Binding this site on a cation diffusion facilitator family protein from Gammaproteobacteria means covering a surface that is largely charged. Arginines lie among aspartates and glutamates, while much of the nonpolar area comes from small alanines and prolines. A binder has to pack against these modest patches and also replace the hydrogen bonds that nearby polar groups would otherwise make with water.

Target sequence: MLAFTAFLLARETKGLLIGEPAHAHVTDSLLRIAASDPDVRAANGVFTMQMGPNQVVAALSAEFEDSRTTPQIEACVGRIEAAAKQQHPELTALFIKPQTPETWRAQRAQIESGAKTE

Starting nanobody (VHH) sequence: QVQLVESGGGLVQPGRSLRLSCAASGYFFSYWEKAWYRQAPGKQRELVASINYGGRAKYADSVKGRFTISRDNGKNTVYLQMNSLKPEDTAVYYCNVFDDDYWGQGTQVTVSS

Backbone model:
Amino acid sequence: MLAFTAFLLARETKGLLIGEPAHAHVTDSLLRIAASDPDVRAANGVFTMQMGPNQVVAALSAEFEDSRTTPQIEACVGRIEAAAKQQHPELTALFIKPQTPETWRAQRAQIESGAKTE
Amino acid sequence: QVQLVESGGGLVQPGRSLRLSCAASGYFFSYWEKAWYRQAPGKQRELVASINYGGRAKYADSVKGRFTISRDNGKNTVYLQMNSLKPEDTAVYYCNVFDDDYWGQGTQVTVSS
Repeated sequence: MLAFTAFLLARETKGLLIGEPAHAHVTDSLLRIAASDPDVRAANGVFTMQMGPNQVVAALSAEFEDSRTTPQIEACVGRIEAAAKQQHPELTALFIKPQTPETWRAQRAQIESGAKTE
Repeated sequence: QVQLVESGGGLVQPGRSLRLSCAASGYFFSYWEKAWYRQAPGKQRELVASINYGGRAKYADSVKGRFTISRDNGKNTVYLQMNSLKPEDTAVYYCNVFDDDYWGQGTQVTVSS
């Protein structure tokens, strides 16, 4: 009983942590919210992690407009976080990483390669 | 996989108009800034116009007031309406969607009488 239950839970948790299709709606919405801000050049991608039944943590990679000051970027991040939380109450935390698309692609490839080595 | 297909170029007389299109396919392109660049023979590639997902557009001084960039997010397509064309606008026009890493094949625009 316990071993079978633990196996099923571990299998479901692993699938959720790898970004199952159930998070596609949140991922698309977060990218759209970020990309719509005038201070964002590109919303590169989002990683999500299910922490509980109604608790999602996300990391969003974005490139900001050139010539923005630190306070302007902080304000932009605040707008994105507020809009994201309003639309997705299950979103426990959103981390926004300033990142070029080139660096994002390199990081994404590394993560996908490492996941396949298991 | 990223694919960019430019179209709409051609040979036109000065003062005429052309509309360029760039259809993009692939992952999350709708949420990235898109841009038109151009390169005349023997010259460096230069930015012509760019537009983010939300519709904020930027223009090079040499085309401001004559060119209009727009995008249709539903079709993942960006357009460049080029009015009042001059011989100096003669170039290959390229579409770009990721910083500087993804480019189309280009479409030739020639303005000559």

All structures, and all judgments of whether a swap helps, harms or leaves binding unchanged, come from computation rather than measurement. Numbering is sequential along each chain, with no antibody scheme, and residues belong to the binder unless assigned to the target. Each variant is built on and compared with the baseline, the best design up to that point.

## Variant 1: Y31L+Y102F

Y31L+Y102F gives a large predicted loss. In the starting design, Y31 of CDR1 packs against the target helix at L31, R32 and A35, hydrogen-bonds to target D28, and pairs its backbone with that of target A43. Y102 of CDR3 rests on target R105. The variant cannot be placed reliably, so its contacts are unknown. Leucine lacks tyrosine's ring and hydroxyl, making Y31L the likelier cause, although the swaps are not separated.

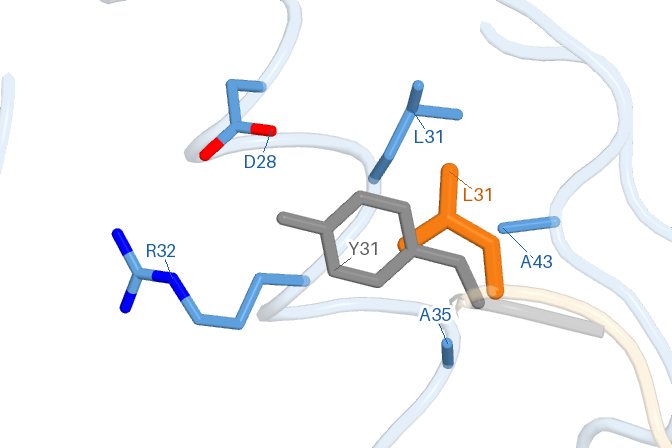
Y31L overlaid on the baseline pose near target D28, L31, R32 and A35, with the old side chain gray, the new one orange and target residues blue. In every panel, a dashed line is a polar contact in that particular model; a bond that most other predictions lack is treated as absent in the text.

## Variant 2: R56T

With R56T in CDR2, the modelled interface improves, and the variant becomes the baseline. R56 packs against target P38, hydrogen-bonds to its backbone and forms a salt bridge with target E65, but also lies near the positive target R68. Threonine keeps only the proline packing, while W32 gains contact with target R105. Relief of charge repulsion may outweigh the lost bonds.

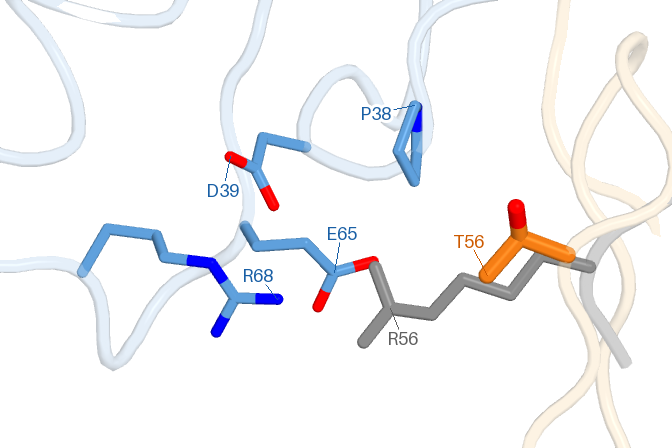
R56T beside target P38, E65 and R68.

## Variant 3: W32L

W32L is predicted to destabilize the complex severely. The CDR1 tryptophan spans target A42, P101 and R105, linking a strand to a helix, whereas the leucine variant has no dependable binding geometry. A branched aliphatic side chain is probably a poor substitute for a flat ring here.

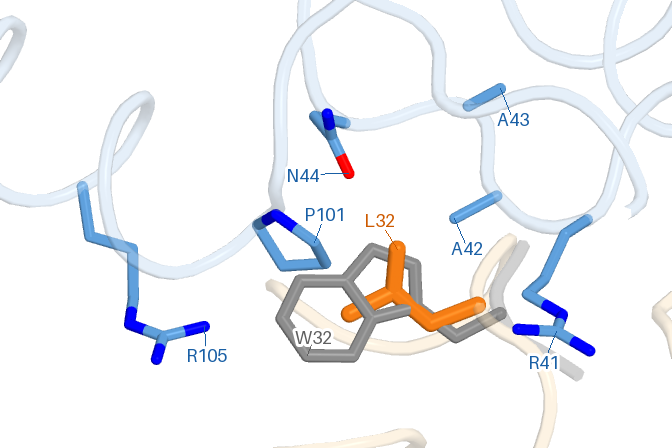
W32L among target A42, N44, P101 and R105.

## Variant 4: Y53L

The modelled interface deteriorates sharply with Y53L. This CDR2 tyrosine lies along the target helix at R32, A35 and S36, and with leucine no convincing complex emerges. The broad ring presumably covers the small helix residues and the arginine chain in a way leucine cannot.

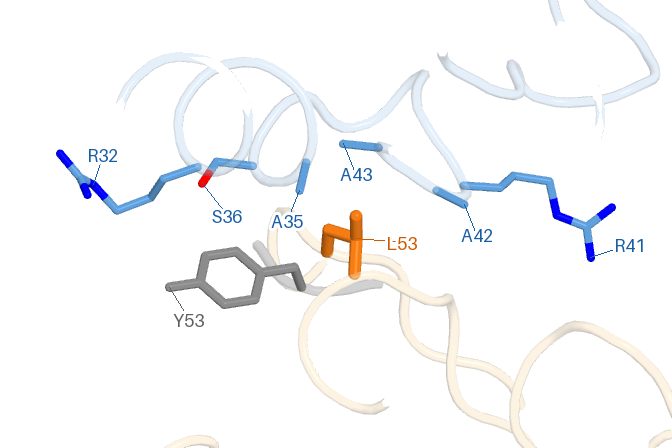
Y53L superimposed on the baseline pose near target R32, A35 and S36.

## Variant 5: N52D

N52D brings a large predicted loss. N52 in CDR2 hydrogen-bonds to the backbone of target A35, D37 and V40, while the variant's position is uncertain. Aspartate has almost the same shape but no side-chain hydrogen-bond donor, so it would probably face backbone carbonyls with an unsatisfied negative charge.

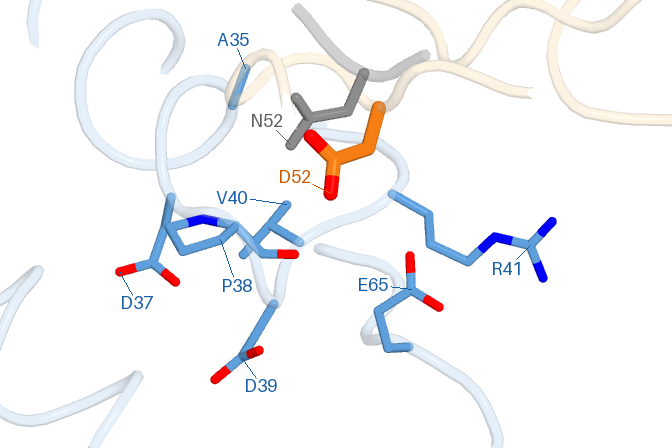
N52D placed on the baseline pose beside target A35, D37, P38 and V40.

## Variant 6: F28M+E33L

Together, the CDR1 swaps F28M+E33L are predicted to destabilize the complex greatly. F28 leans on target W104, and E33 engages target R41 through packing, a salt bridge and a backbone-to-backbone hydrogen bond. No reliable pose remains. Leucine cannot form the salt bridge, but losing the F28 ring may also contribute.

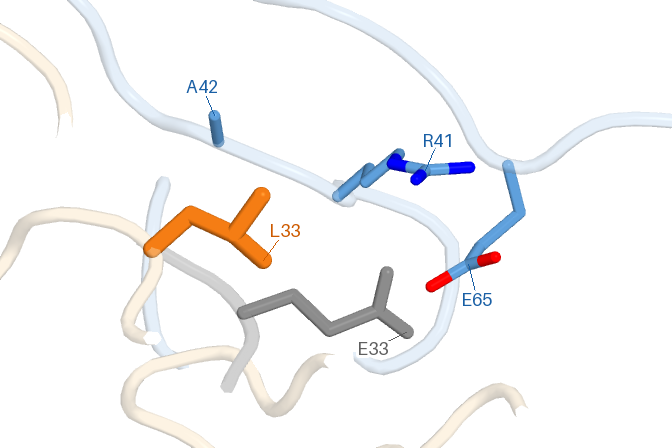
E33L next to target R41, A42 and E65.

## Variant 7: F98H

F98H in CDR3 yields a predicted gain and is carried forward. Phenylalanine packs against target R41, A42, E63 and P101. Histidine gives up the alanine and proline contacts but hydrogen-bonds to both charged residues while still packing against them. A polar ring appears to suit this charged patch better than a purely hydrophobic one.

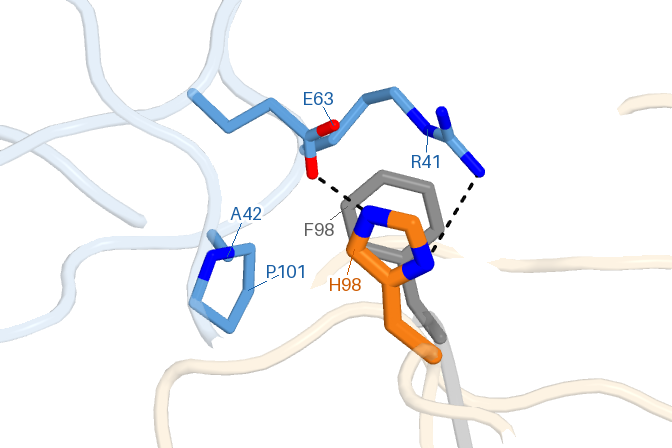
F98H with target R41, A42, E63 and P101.

## Variant 8: E33S+D99G

With E33S+D99G, the modelled interface deteriorates. Serine retains the packing and backbone pairing with target R41 and adds a hydrogen bond to its backbone, but the salt bridge disappears. In CDR3, D99 only grazes target P101, E102 and R105, and glycine makes no lasting contact. D100 also comes near the like-charged target E102. Either the missing salt bridge or this new repulsion could account for the result.

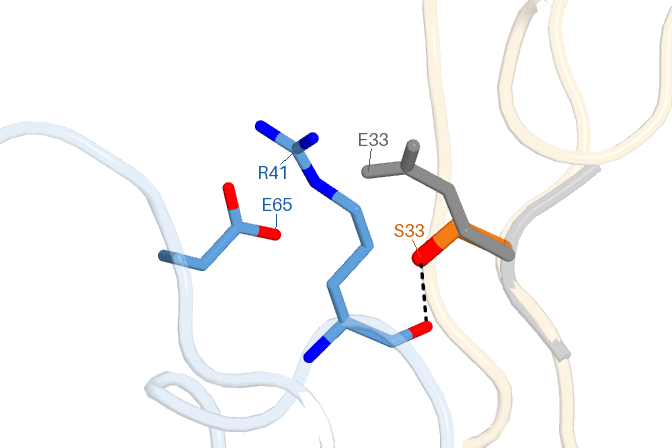
E33S near target R41 and E65.

## Variant 9: Y53N+D101E

Y53N+D101E produces a large predicted loss, leaving the binder without a well-defined placement. In the baseline, Y53 covers target R32 and A35, while D101 in CDR3 has no persistent partner. The earlier Y53L result points to removal of the ring as the probable cause, though D101E is not tested alone.

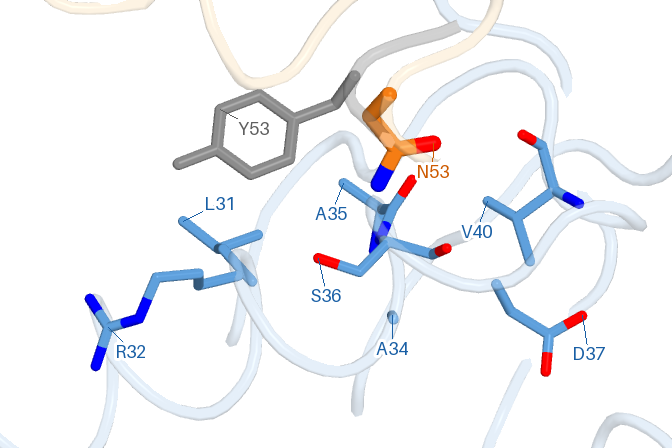
Y53N overlaid on the baseline pose near target R32, A35 and S36.

## Variant 10: H98D

H98D is predicted to destabilize the complex strongly. Histidine packs against and hydrogen-bonds to target R41 and E63, whereas the aspartate variant gives no trustworthy pose. A carboxylate could attract the arginine, but it would probably repel the glutamate and offers no ring for packing.

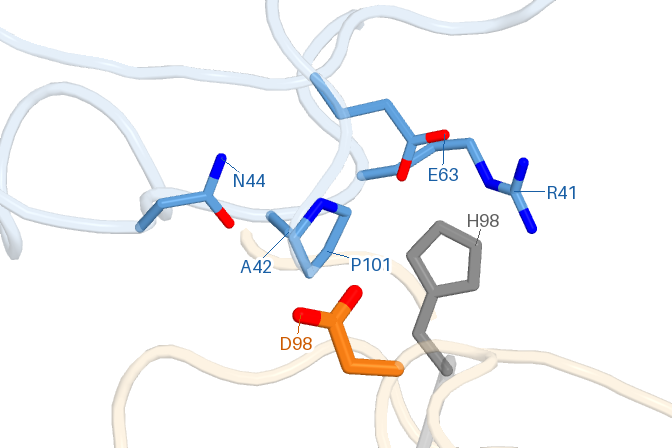
H98D superimposed on the baseline pose beside target R41, E63 and P101.

## Variant 11: Y102W

Y102W leaves predicted binding essentially unchanged, and the baseline keeps tyrosine. Y102 has no consistent target contact in this baseline, and tryptophan merely brushes target R105. The position seems too peripheral for a larger ring to matter.

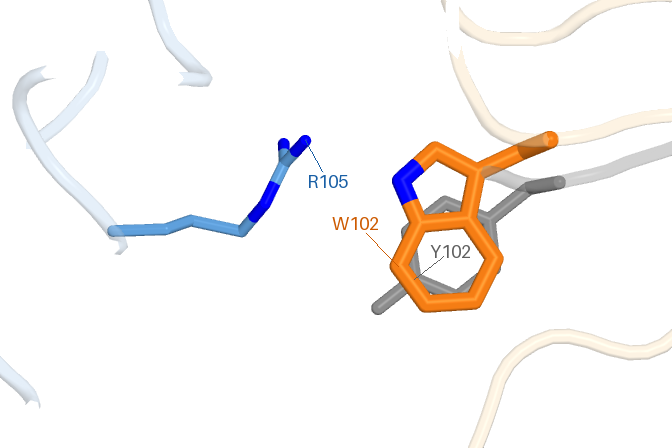
Y102W near target R105.

## Variant 12: Y31W+T56L

Under Y31W+T56L, the modelled interface deteriorates severely. Y31 fits against the target helix and hydrogen-bonds to target D28, and T56 sits on target P38. The variant's contacts cannot be assigned with confidence. Both swaps add bulk and remove a hydroxyl, so either could upset a close fit.

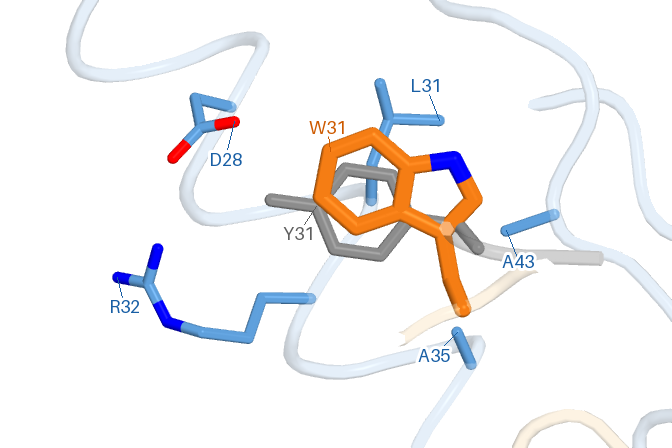
Y31W placed on the baseline pose among target D28, L31, R32 and A35.

## Variant 13: D101W

D101W results in a predicted loss. Unlike the aspartate, which makes no stable contact, tryptophan packs against target E102 and R105. However, H98 loses its hydrogen bond and packing with target R41. The new contact at the edge seems to cost a more valuable central one.

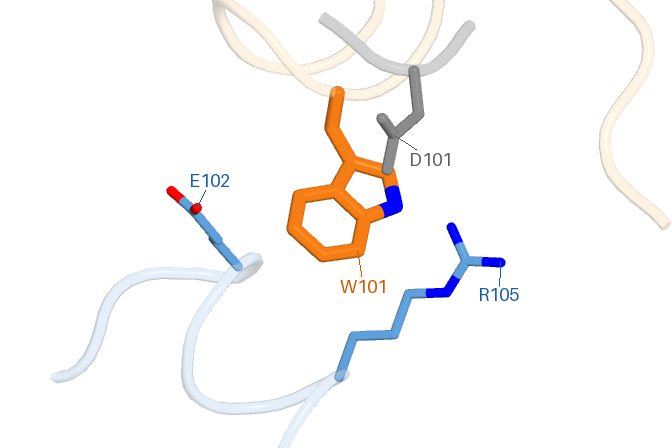
D101W beside target E102 and R105.

## Variant 14: G54H+T56F

The CDR2 pair G54H+T56F causes a large predicted loss. G54 lightly contacts target A35 and S36, and T56 rests against target P38. No credible pose is found with rings at both positions. Crowding against the target helix end and adjoining loop is plausible, but cannot be pinned on either swap.

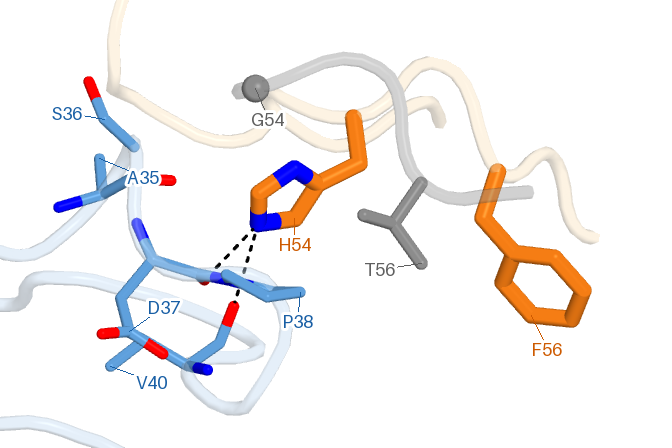
G54H+T56F alongside target A35, S36 and P38.

## Variant 15: W32H+D99G

W32H+D99G is predicted to stabilize the complex, and both swaps enter the baseline. H32 keeps the packing against target A42 and P101, but loses tryptophan's contact with target R105 and its hydrogen bonds to target N44 and the A43 backbone. G99 replaces aspartate's glancing contacts with a hydrogen bond from its own backbone to target R105.

Histidine preserves the flat ring that leucine lacked, and glycine may let CDR3 adjust. Neither can take sole credit, and D99G made no such bond when paired with E33S.

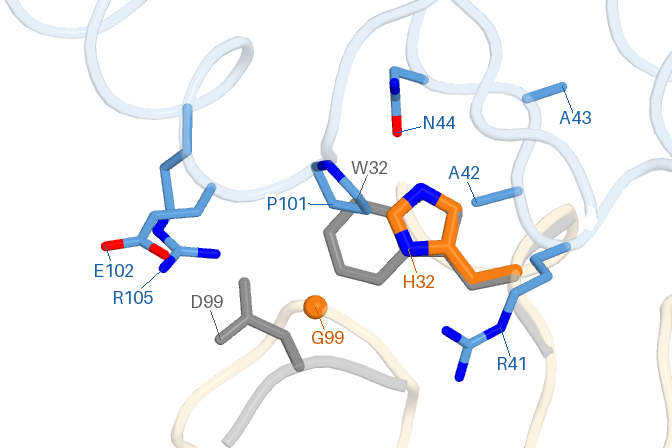
W32H+D99G with target A42, N44, P101 and R105.

## Variant 16: S30R+D100Y

The modelled interface improves with S30R+D100Y, and the pair is retained. Position 30 in CDR1 has no sustained target contact as either residue. In CDR3, D100 hardly reaches target R105, whereas tyrosine packs against it. Aromatic rings often associate well with arginine, which offers an explanation without excluding an indirect effect of S30R.

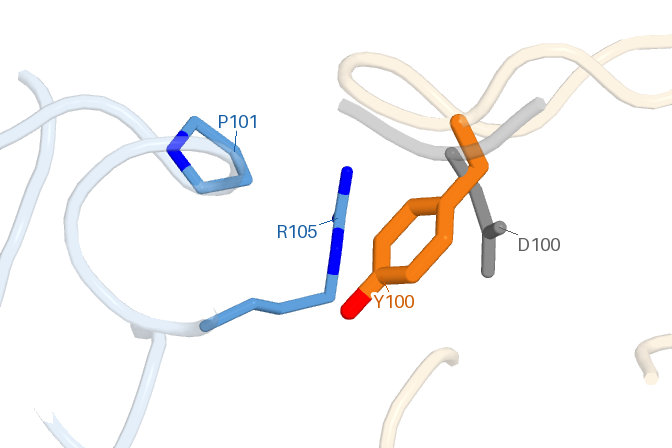
D100Y near target P101 and R105, with the previous binder overlaid on the new pose.

## Variant 17: F29G

F29G in CDR1 gives a predicted gain and joins the baseline. Neither residue makes steady contact with the target, and nearby Y27 loses a hydrogen bond to target D28. The contacts do not explain this result.

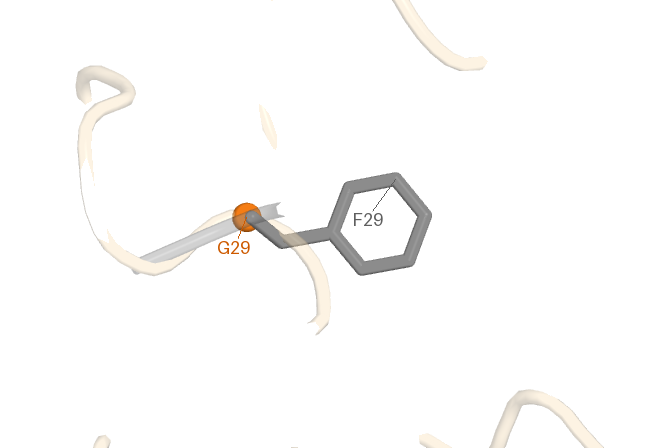
F29G, with no target residue close enough to be drawn.

## Variant 18: E33K

E33K is predicted to destabilize the complex and is not kept. Lysine preserves the packing and backbone pairing with target R41, but moves the salt bridge from that arginine to target E65, previously a like-charged neighbour.

CDR2 contacts also shift. N52 exchanges hydrogen bonds to the target backbone at P38 and V40 for bonding at D37, and T56 gains packing against target P38. K58 now lies near target R68 instead of target R41. Taken with the other swaps at position 33, this suggests that pairing with the arginine is worth more than pairing with the glutamate.

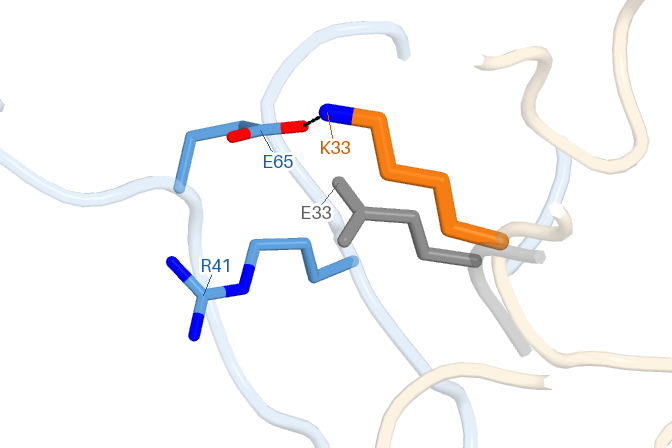
E33K beside target R41 and E65.

## The resulting design

The best design overall is variant 17, which carries F29G+S30R+W32H+R56T+F98H+D99G+D100Y. It shows a large predicted gain over the start, and its interface is modelled with confidence.

Final sequence: QVQLVESGGGLVQPGRSLRLSCAASGYFGRYHEKAWYRQAPGKQRELVASINYGGTAKYADSVKGRFTISRDNGKNTVYLQMNSLKPEDTAVYYCNVHGYDYWGQGTQVTVSS

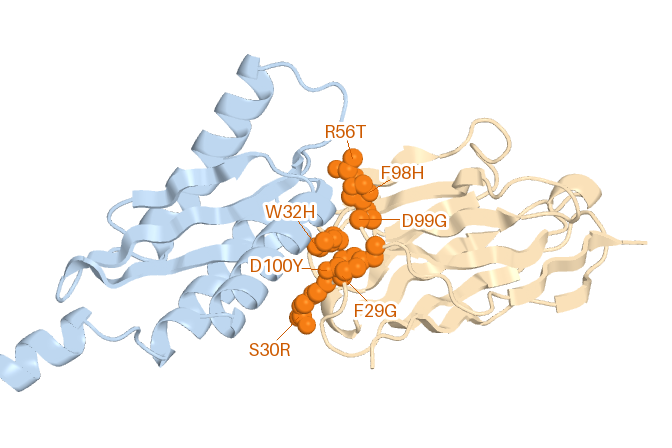
The whole final complex, with the target pale blue, the binder pale orange and side chains that differ from the start shown as orange spheres.

## What the predictions favor

The predictions favor tyrosines at binder positions 31 and 53 to cover the target helix around R32 and A35, with Y31 also hydrogen-bonding to target D28. The backbones of Y31 and E33 pair with the target strand at A43 and R41. Position 33 does best as glutamate, which complements target R41, and position 32 as a flat ring over target A42 and P101.

In CDR2, the preferred arrangement is a neutral hydrogen-bond donor at 52 facing the target backbone, with compact residues at 54 and 56. K58 forms a salt bridge with target E65, though it is never varied. In CDR3, histidine at 98 supplies both packing and hydrogen bonding beside target R41 and E63. G99 and Y100 engage target R105, although each is supported only as part of a paired swap.

The changes to avoid, by these predictions, are leucine at 32 or 53, aspartate at 52 or 98, charge reversal at 33 and tryptophan at 101. Paired swaps also caution against replacing Y31 or adding bulk at 54 and 56. A new salt bridge or packing contact appears useful here only if it suits the neighbouring charges and leaves the central interactions intact.